# A minibinder against the sheet face of a DUF4251 protein

A tyrosine on a β-strand is the landmark of this site, where the starting binder meets both its ring and its backbone. The target is a DUF4251 domain-containing protein from Weeksellaceae, and the minibinder has 64 residues. All structures and binding effects described here come from computation, and none has been measured experimentally.

Target sequence: MNYFKHLFSLLFIFVAFNLFGQDFHTANIKVDYEQETGTLNISARTFTPHLEKAVGSDVGNKSGFENKLKAYVNDNVDVKINGKSLGTSYYGYQVNDKSTRIFFKYENISDINSIEVKASLLTDIFTDQQNIVTFDIKNKKNTIVLTNKNTVAKMSL

Starting binder: QRRRRRRNKKNWRFYFSSASEASGGGSEEKLLRDYKKFLRLFGDLSEEEIEEALEDFKERLREQ

A model of the two together, with the target as the first chain:
Amino acid sequence: MNYFKHLFSLLFIFVAFNLFGQDFHTANIKVDYEQETGTLNISARTFTPHLEKAVGSDVGNKSGFENKLKAYVNDNVDVKINGKSLGTSYYGYQVNDKSTRIFFKYENISDINSIEVKASLLTDIFTDQQNIVTFDIKNKKNTIVLTNKNTVAKMSL
Amino acid sequence: QRRRRRRNKKNWRFYFSSASEASGGGSEEKLLRDYKKFLRLFGDLSEEEIEEALEDFKERLREQ
């Protein structure tokens, strides 16, 4: 009897429909240290419509968007290295149709014994926002999920 | 090669702080290296997509 196969087919259709129809409130943040140059690079990948909502500007309004983006990330991103806060250090951003990447660059970082990344991006507009921070520093990798209840990712080296 | 990179693929728009461009004559090479580094961090872009993004950025630098 084929009823069992039809039930599995309906289940797959239901699961697929839910996965594609859901609006996931996530962002990904990569933290990379170039030890030879003393450079810390951070890239945050967001969904463009979510970032537009949080910033209060359409990415098509280039200068207006960037000014508001700088203010927004200045309030929501901070880096502390070896116990010392270094601020936001905004470098730039890149837009494609679906996602916007925000770049941060910190220079003259001679060594890292401890790092803390504050990333409260989009937690002000989505209570279920998850900011997934991945550190890749001195051959050590660690991933921490941040929420509106915990906006700081920490790593000791 | 360039036939597949026509404008109907993706809209790549890279904007960087005007303070970042103040590095002098070598700054284009540094900006391109930096941008390429940032594009590779997530591992979600093919080398073709990265080259398209870099070529778009080079073109916009020439337009100032």

The tyrosine is target Tyr91. Binder residues 13 to 17 run alongside the target strand from Tyr91 to Val95, making backbone hydrogen bonds. The binder's third helix crosses the sheet over target Phe103 and ends near target Arg45 and Arg101. Each candidate carries one substitution and is compared with the running best, initially the starting design.

## The loops and the flanks of the paired strand

S18I replaces a serine in the binder's second helix that has no stable contact with the target. Predicted binding is reduced. Ile18 reaches target Tyr91, while binder Phe14 loses target Tyr93, so the new contact may come at a cost to the fit along the strand.

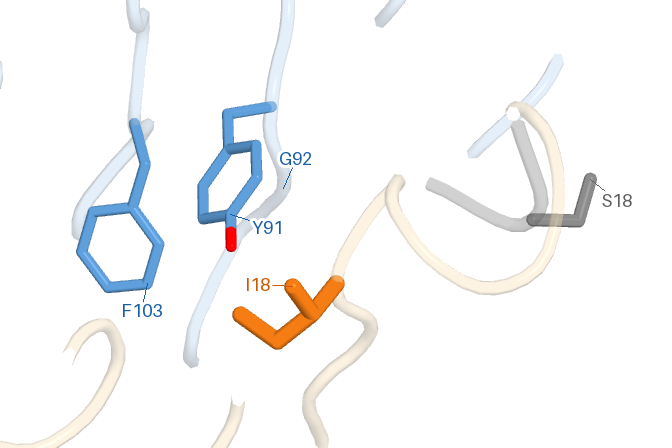
S18I near target Tyr91, Gly92 and Phe103, with the old side chain in gray, the new one in orange and target residues in blue. These views use one predicted model apiece and draw its polar contacts as dashes; only those that persist from model to model count as bonds in the text.

D44Q alters the loop after the third helix, where binder Asp44 forms salt bridges with target Arg45 and Arg101. The candidate is much less likely to bind, by the model, and has no reliable placement on the target. Glutamine can hydrogen-bond but is neutral, which suggests that the arginine pair needs a negative partner.

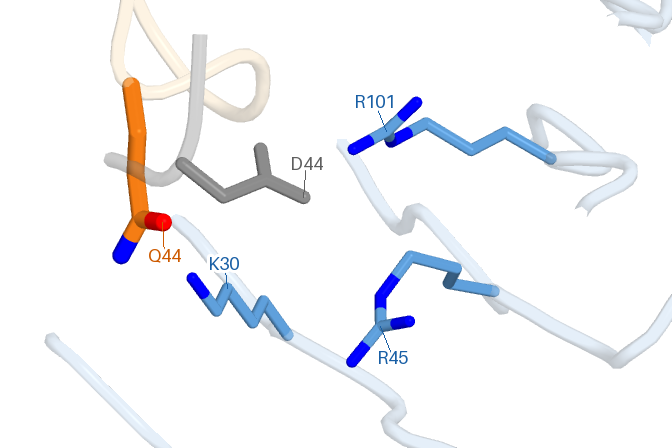
D44Q with target Lys30, Arg45 and Arg101.

N11D changes a binder loop residue that only grazes target Val95, Asn96 and Asp97. It is predicted to be harmful. Asp11 rests against Val95 and makes a backbone hydrogen bond with Asn96, and binder Arg13 gains a bond to the backbone of target Val59. These gains do not explain the decline, although placing an acid near Asp97 might contribute.

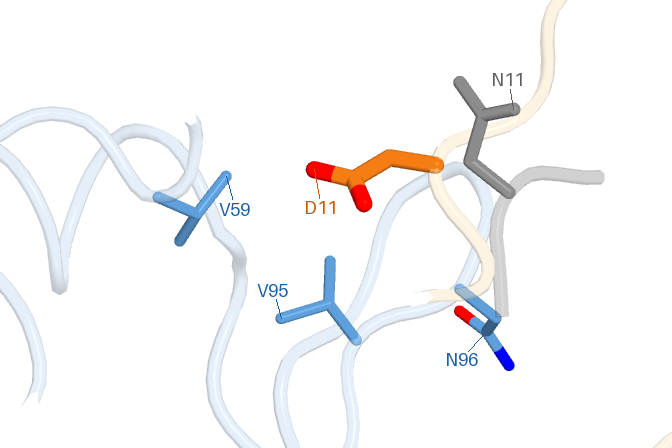
N11D with target Val59, Val95 and Asn96.

## The helix across the sheet

F42Y adds a hydroxyl to binder Phe42, which lies against target Asn28, Lys30, Ser43, Ala44 and Arg45 at the end of the third helix. The candidate scores far below the running best. Its binding mode is unresolved; possibly the longer, still rigid side chain has no room here.

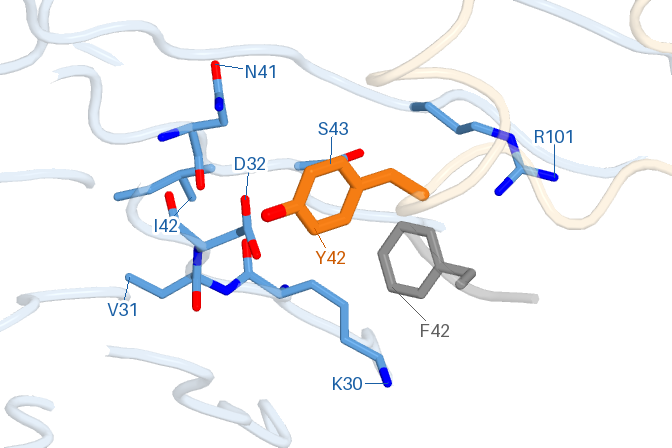
F42Y overlaid on the earlier pose, with target residues including Lys30, Ser43 and Arg101.

D34V replaces binder Asp34, which touches and hydrogen-bonds to target Tyr91 and forms a salt bridge with target Lys105. Predicted binding is sharply reduced, and the model cannot settle on a complex. Valine can make neither polar interaction and is a poorer helix former than most residues, so both chemistry and shape may count against it.

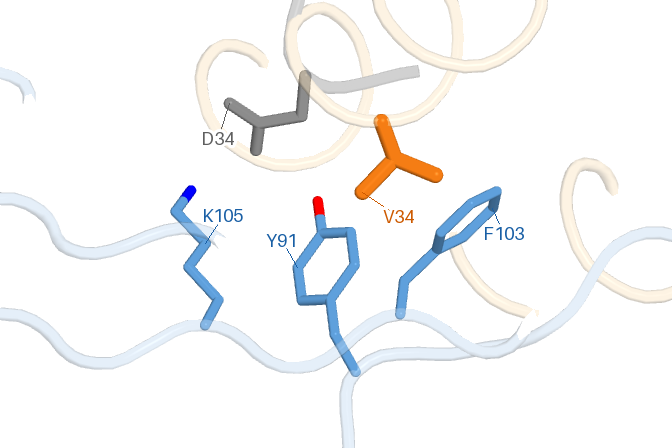
D34V overlaid on the earlier pose, with target Tyr91, Phe103 and Lys105.

In F38H, the binder ring that sits against target Asn41, Tyr91 and Phe103 becomes an imidazole. The substitution is predicted to be harmless, with no clear gain, and is not kept. His38 retains Asn41 and Phe103, gives up Tyr91 and hydrogen-bonds to target Ser43. The strand contacts also shift, with binder Tyr15 taking over the Val95 backbone bond from Arg13. A flat polar ring apparently fills this space adequately.

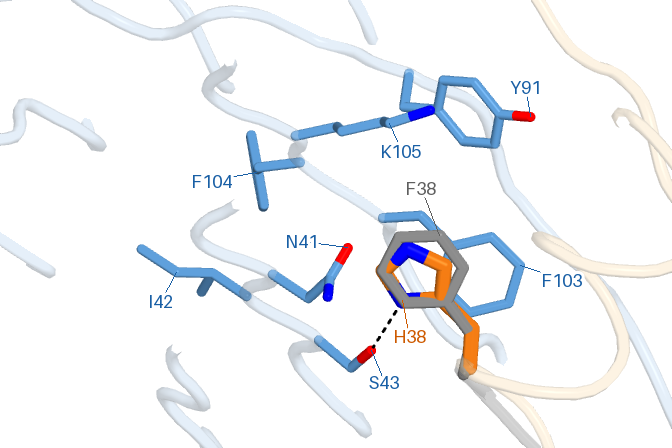
F38H with target residues including Asn41, Ser43, Tyr91 and Phe103.

## The paired strand

R13M changes binder Arg13, whose link to the target is a backbone hydrogen bond with Val95. The candidate scores above the starting design and becomes the running best. Met13 only brushes target Lys62 and Val95. Binder Leu39 gains target Gln94, while the Phe14 contact with target Tyr93 and the Ser17 backbone bond with target Tyr91 disappear. The contacts offer no clear explanation, but removing a positive charge near Lys62 may relieve repulsion.

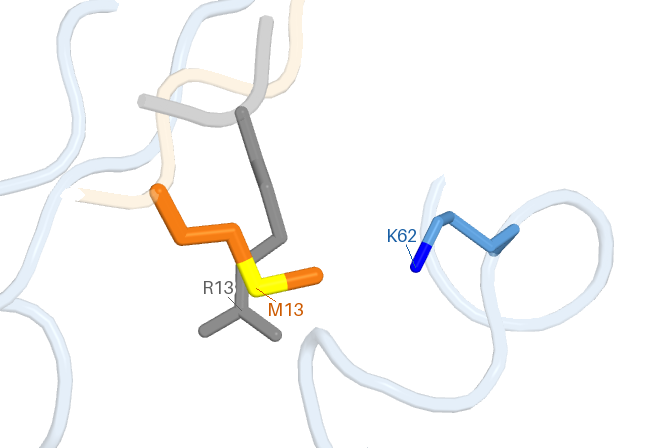
R13M beside target Lys62.

F16P puts proline in the binder strand in place of a phenylalanine that, in the running best, leans on target Tyr91. Predicted binding is improved, and Pro16 is carried forward with Met13. The proline makes only glancing contact with target Glu66, Tyr91 and Gly92, and binder Leu39 and Leu45 lose target Gln94 and Arg101, respectively. However, binder Ser17 recovers its backbone pairing with Tyr91, and the Ser17 and Ser20 side chains both bond to the Tyr91 backbone. Proline restricts backbone rotation and may hold this segment in a shape suited to those bonds.

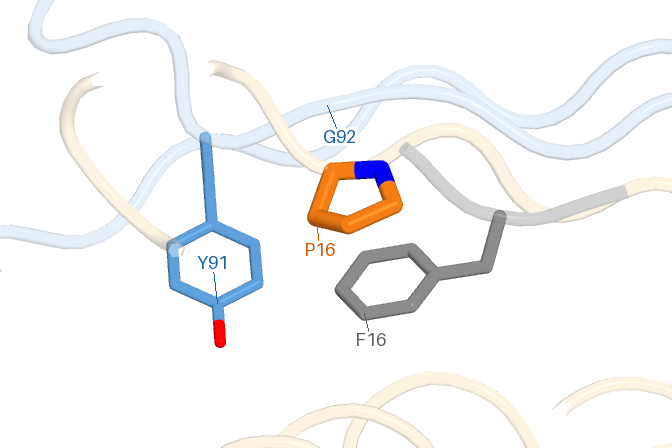
F16P with target Tyr91 and Gly92.

## The helix end by the arginine pair

F42D exchanges the binder ring now resting on target Asn28, Ile29, Lys30, Ser43 and Arg45 for a small acid. This candidate is more likely to bind, by the model, and takes over as the running best. Asp42 forms salt bridges with target Arg45 and Arg101, and its backbone hydrogen-bonds to target Lys30. Binder Phe38 and Leu41 both gain target Ile42, although salt bridges from binder Lys30 to target Glu107 and from binder Lys37 to target Asp32 are lost. Taken with F42Y, this suggests that the basic patch suits a compact negative group better than an aromatic ring.

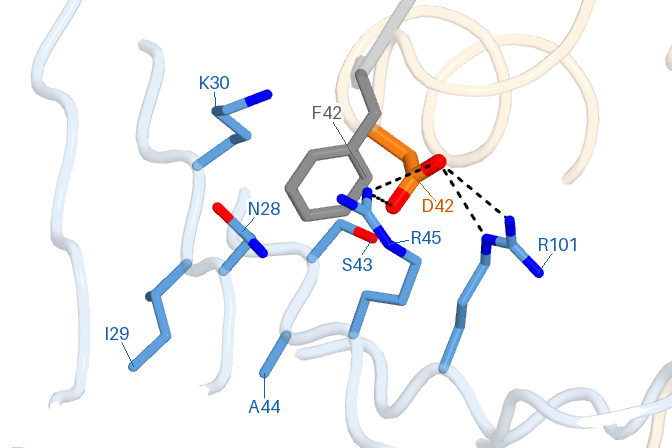
F42D with target residues including Lys30, Arg45 and Arg101.

## The second helix

S18I is tested again on the present background, where binder Ser18 still has no lasting target contact. Predicted binding is essentially unchanged, and serine stays. This time Ile18 also remains clear of the target, and the only addition is a bond from the binder Asp42 backbone to target Arg45. The effect of this substitution appears to depend on the surrounding design.

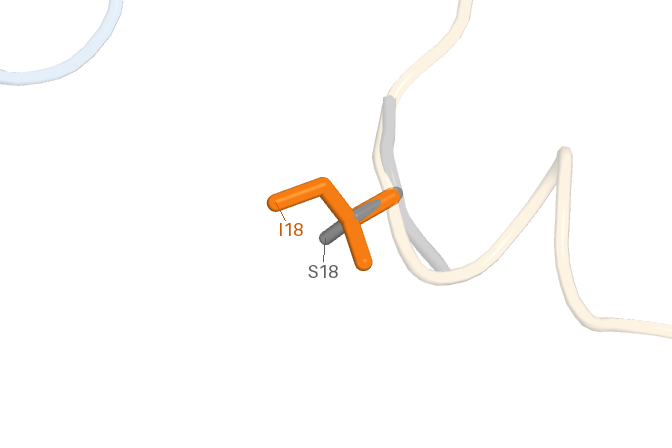
S18I, with no target residue near enough to draw.

E21S removes a charge from binder position 21, which likewise lies off the interface. The candidate scores level with the running best and is not adopted. Ser21 makes no persistent contact either, so the target probably senses little of the change.

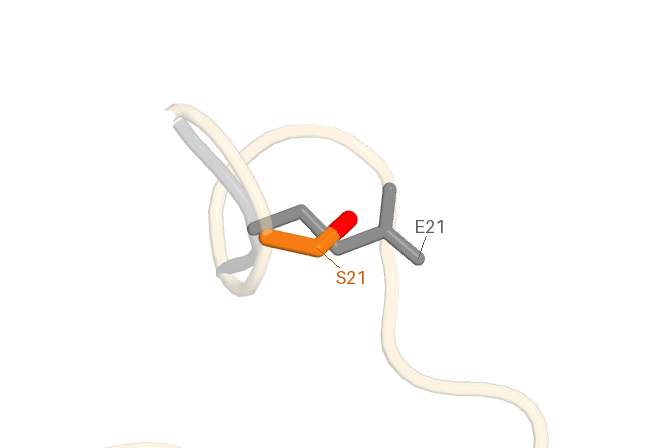
E21S, with no target residue in drawing range.

## Packing along the helix and strand

Y35I replaces binder Tyr35 in the third helix, which hydrogen-bonds to target Gln94 and lies against it and Phe103. The substitution is predicted to be very harmful. Ile35 holds no stable target contact, and the Ser17 and Ser20 side-chain bonds to the target Tyr91 backbone vanish, despite new contacts from binder Phe38 and Leu39. Isoleucine seems too short to reach the sheet and has no hydroxyl to offer Gln94.

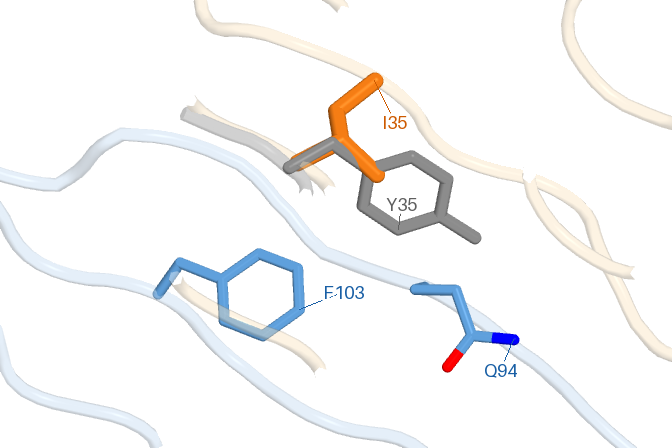
Y35I with target Gln94 and Phe103.

P16R places a long, flexible side chain where binder Pro16 lightly touches target Glu66, Tyr91 and Gly92. The candidate scores below the running best. Arg16 contacts Tyr91 and bonds to its backbone, but binder Ser17 loses its Tyr91 hydrogen bonds and its contact with target Tyr90. Phenylalanine and arginine both touch Tyr91 more than proline does, so positioning Ser17 probably matters more than direct contact from position 16.

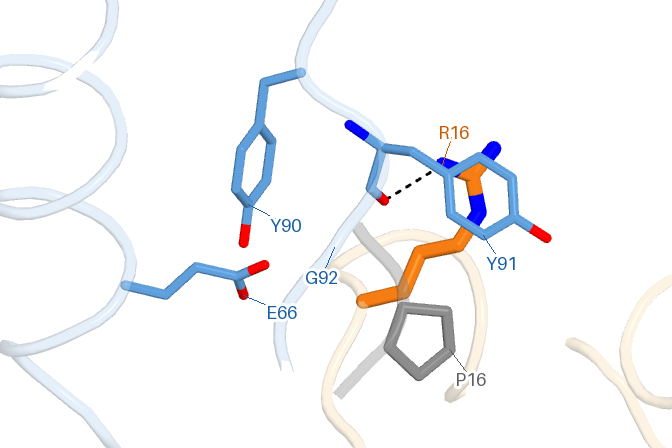
P16R with target Glu66, Tyr90, Tyr91 and Gly92.

L39F enlarges a residue of the binder's third helix that skims target Gln94, Arg101 and Phe103. The model finds this candidate less likely to bind. Phe39 presses against all three, and binder Leu31 and Tyr35 gain contacts too. Yet binder Phe14 loses Phe103, Ser17 loses target Tyr90, and Ser20 loses its bond to target Tyr91. The added bulk may improve helix packing at the expense of the strand.

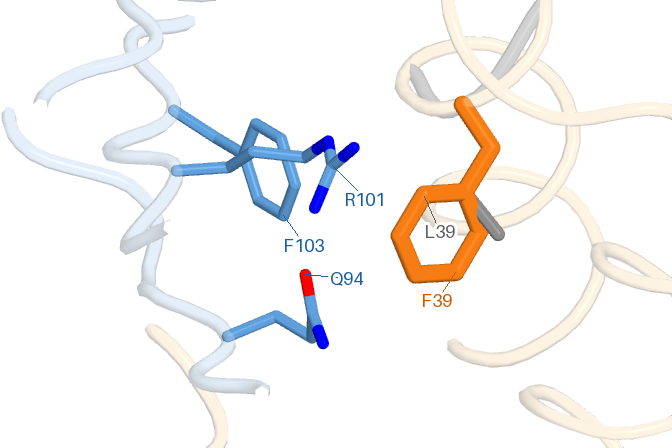
L39F with target Gln94, Arg101 and Phe103.

L41W introduces an indole where binder Leu41 nestles among target Lys30, Asp32, Asn41, Ile42 and Ser43. Predicted binding is greatly reduced, and no dependable complex emerges. Leucine is already closely surrounded, so tryptophan is probably too large for the space.

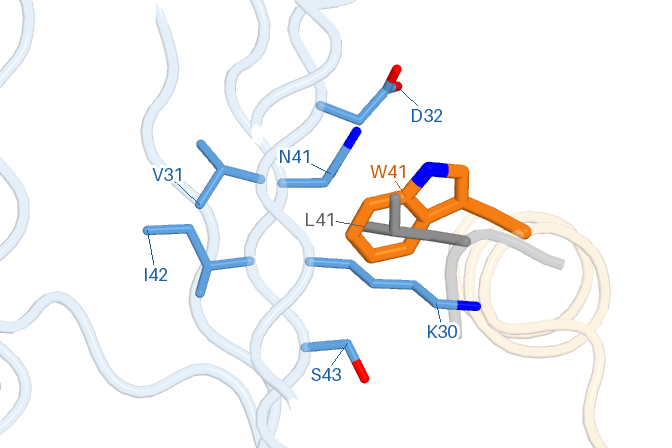
L41W overlaid on the earlier pose, with target residues including Lys30, Asp32, Asn41 and Ser43.

F38T shortens binder Phe38, which now touches target Asn41, Ile42, Tyr91, Phe103 and Phe104. The candidate scores far below the running best, and its position on the target is uncertain. Since histidine is tolerated here in the earlier background, polarity alone is an unlikely cause. The small, β-branched threonine probably leaves a gap that either ring can fill.

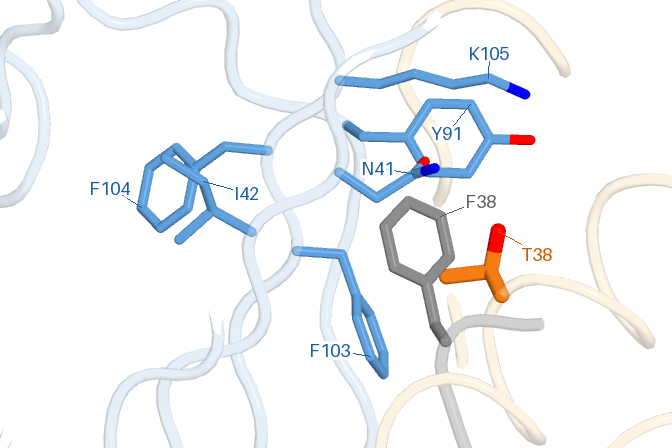
F38T overlaid on the earlier pose, with target Asn41, Ile42, Tyr91, Phe103, Phe104 and Lys105.

## The complete interface

The overall best design combines R13M, F16P and F42D. It scores far above the starting design, and its interface is modelled with confidence, including a backbone bond between binder Met13 and target Val95.

Final binder: QRRRRRRNKKNWMFYPSSASEASGGGSEEKLLRDYKKFLRLDGDLSEEEIEEALEDFKERLREQ

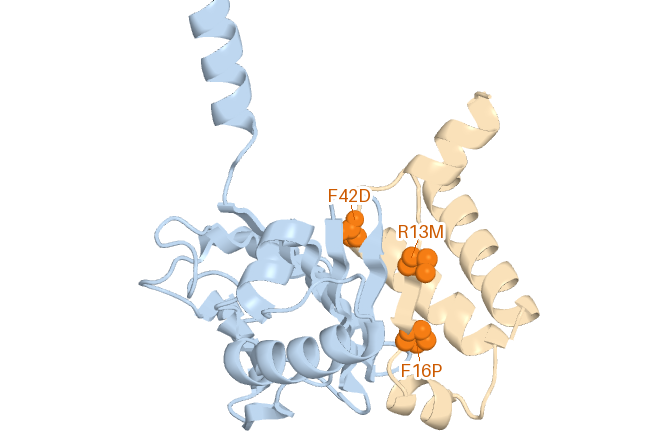
The final complex, with the target in pale blue, the binder in pale orange and the side chains that differ from the start as orange spheres.

The predictions favor a binder that pairs its backbone with target Tyr91, Tyr93 and Val95, with methionine preferred over arginine at binder position 13 and proline at 16 ahead of the hydrogen-bonding Ser17 and Ser20. On the helix, they favor an acid at 34 for target Tyr91 and Lys105, tyrosine at 35 for target Gln94 and Phe103, a flat ring at 38, and leucine-sized side chains at 39 and 41. Target Arg45 and Arg101 are best matched by acids at binder positions 42 and 44, while 18 and 21 offer no predicted gain.

The changes to avoid are removing the charge at 34 or 44, replacing the rings at 35 or 38 with short branched residues, and adding bulk at 39, 41 or 42. Extra side-chain contact tends not to help in these models when it displaces the contacts along the paired strand.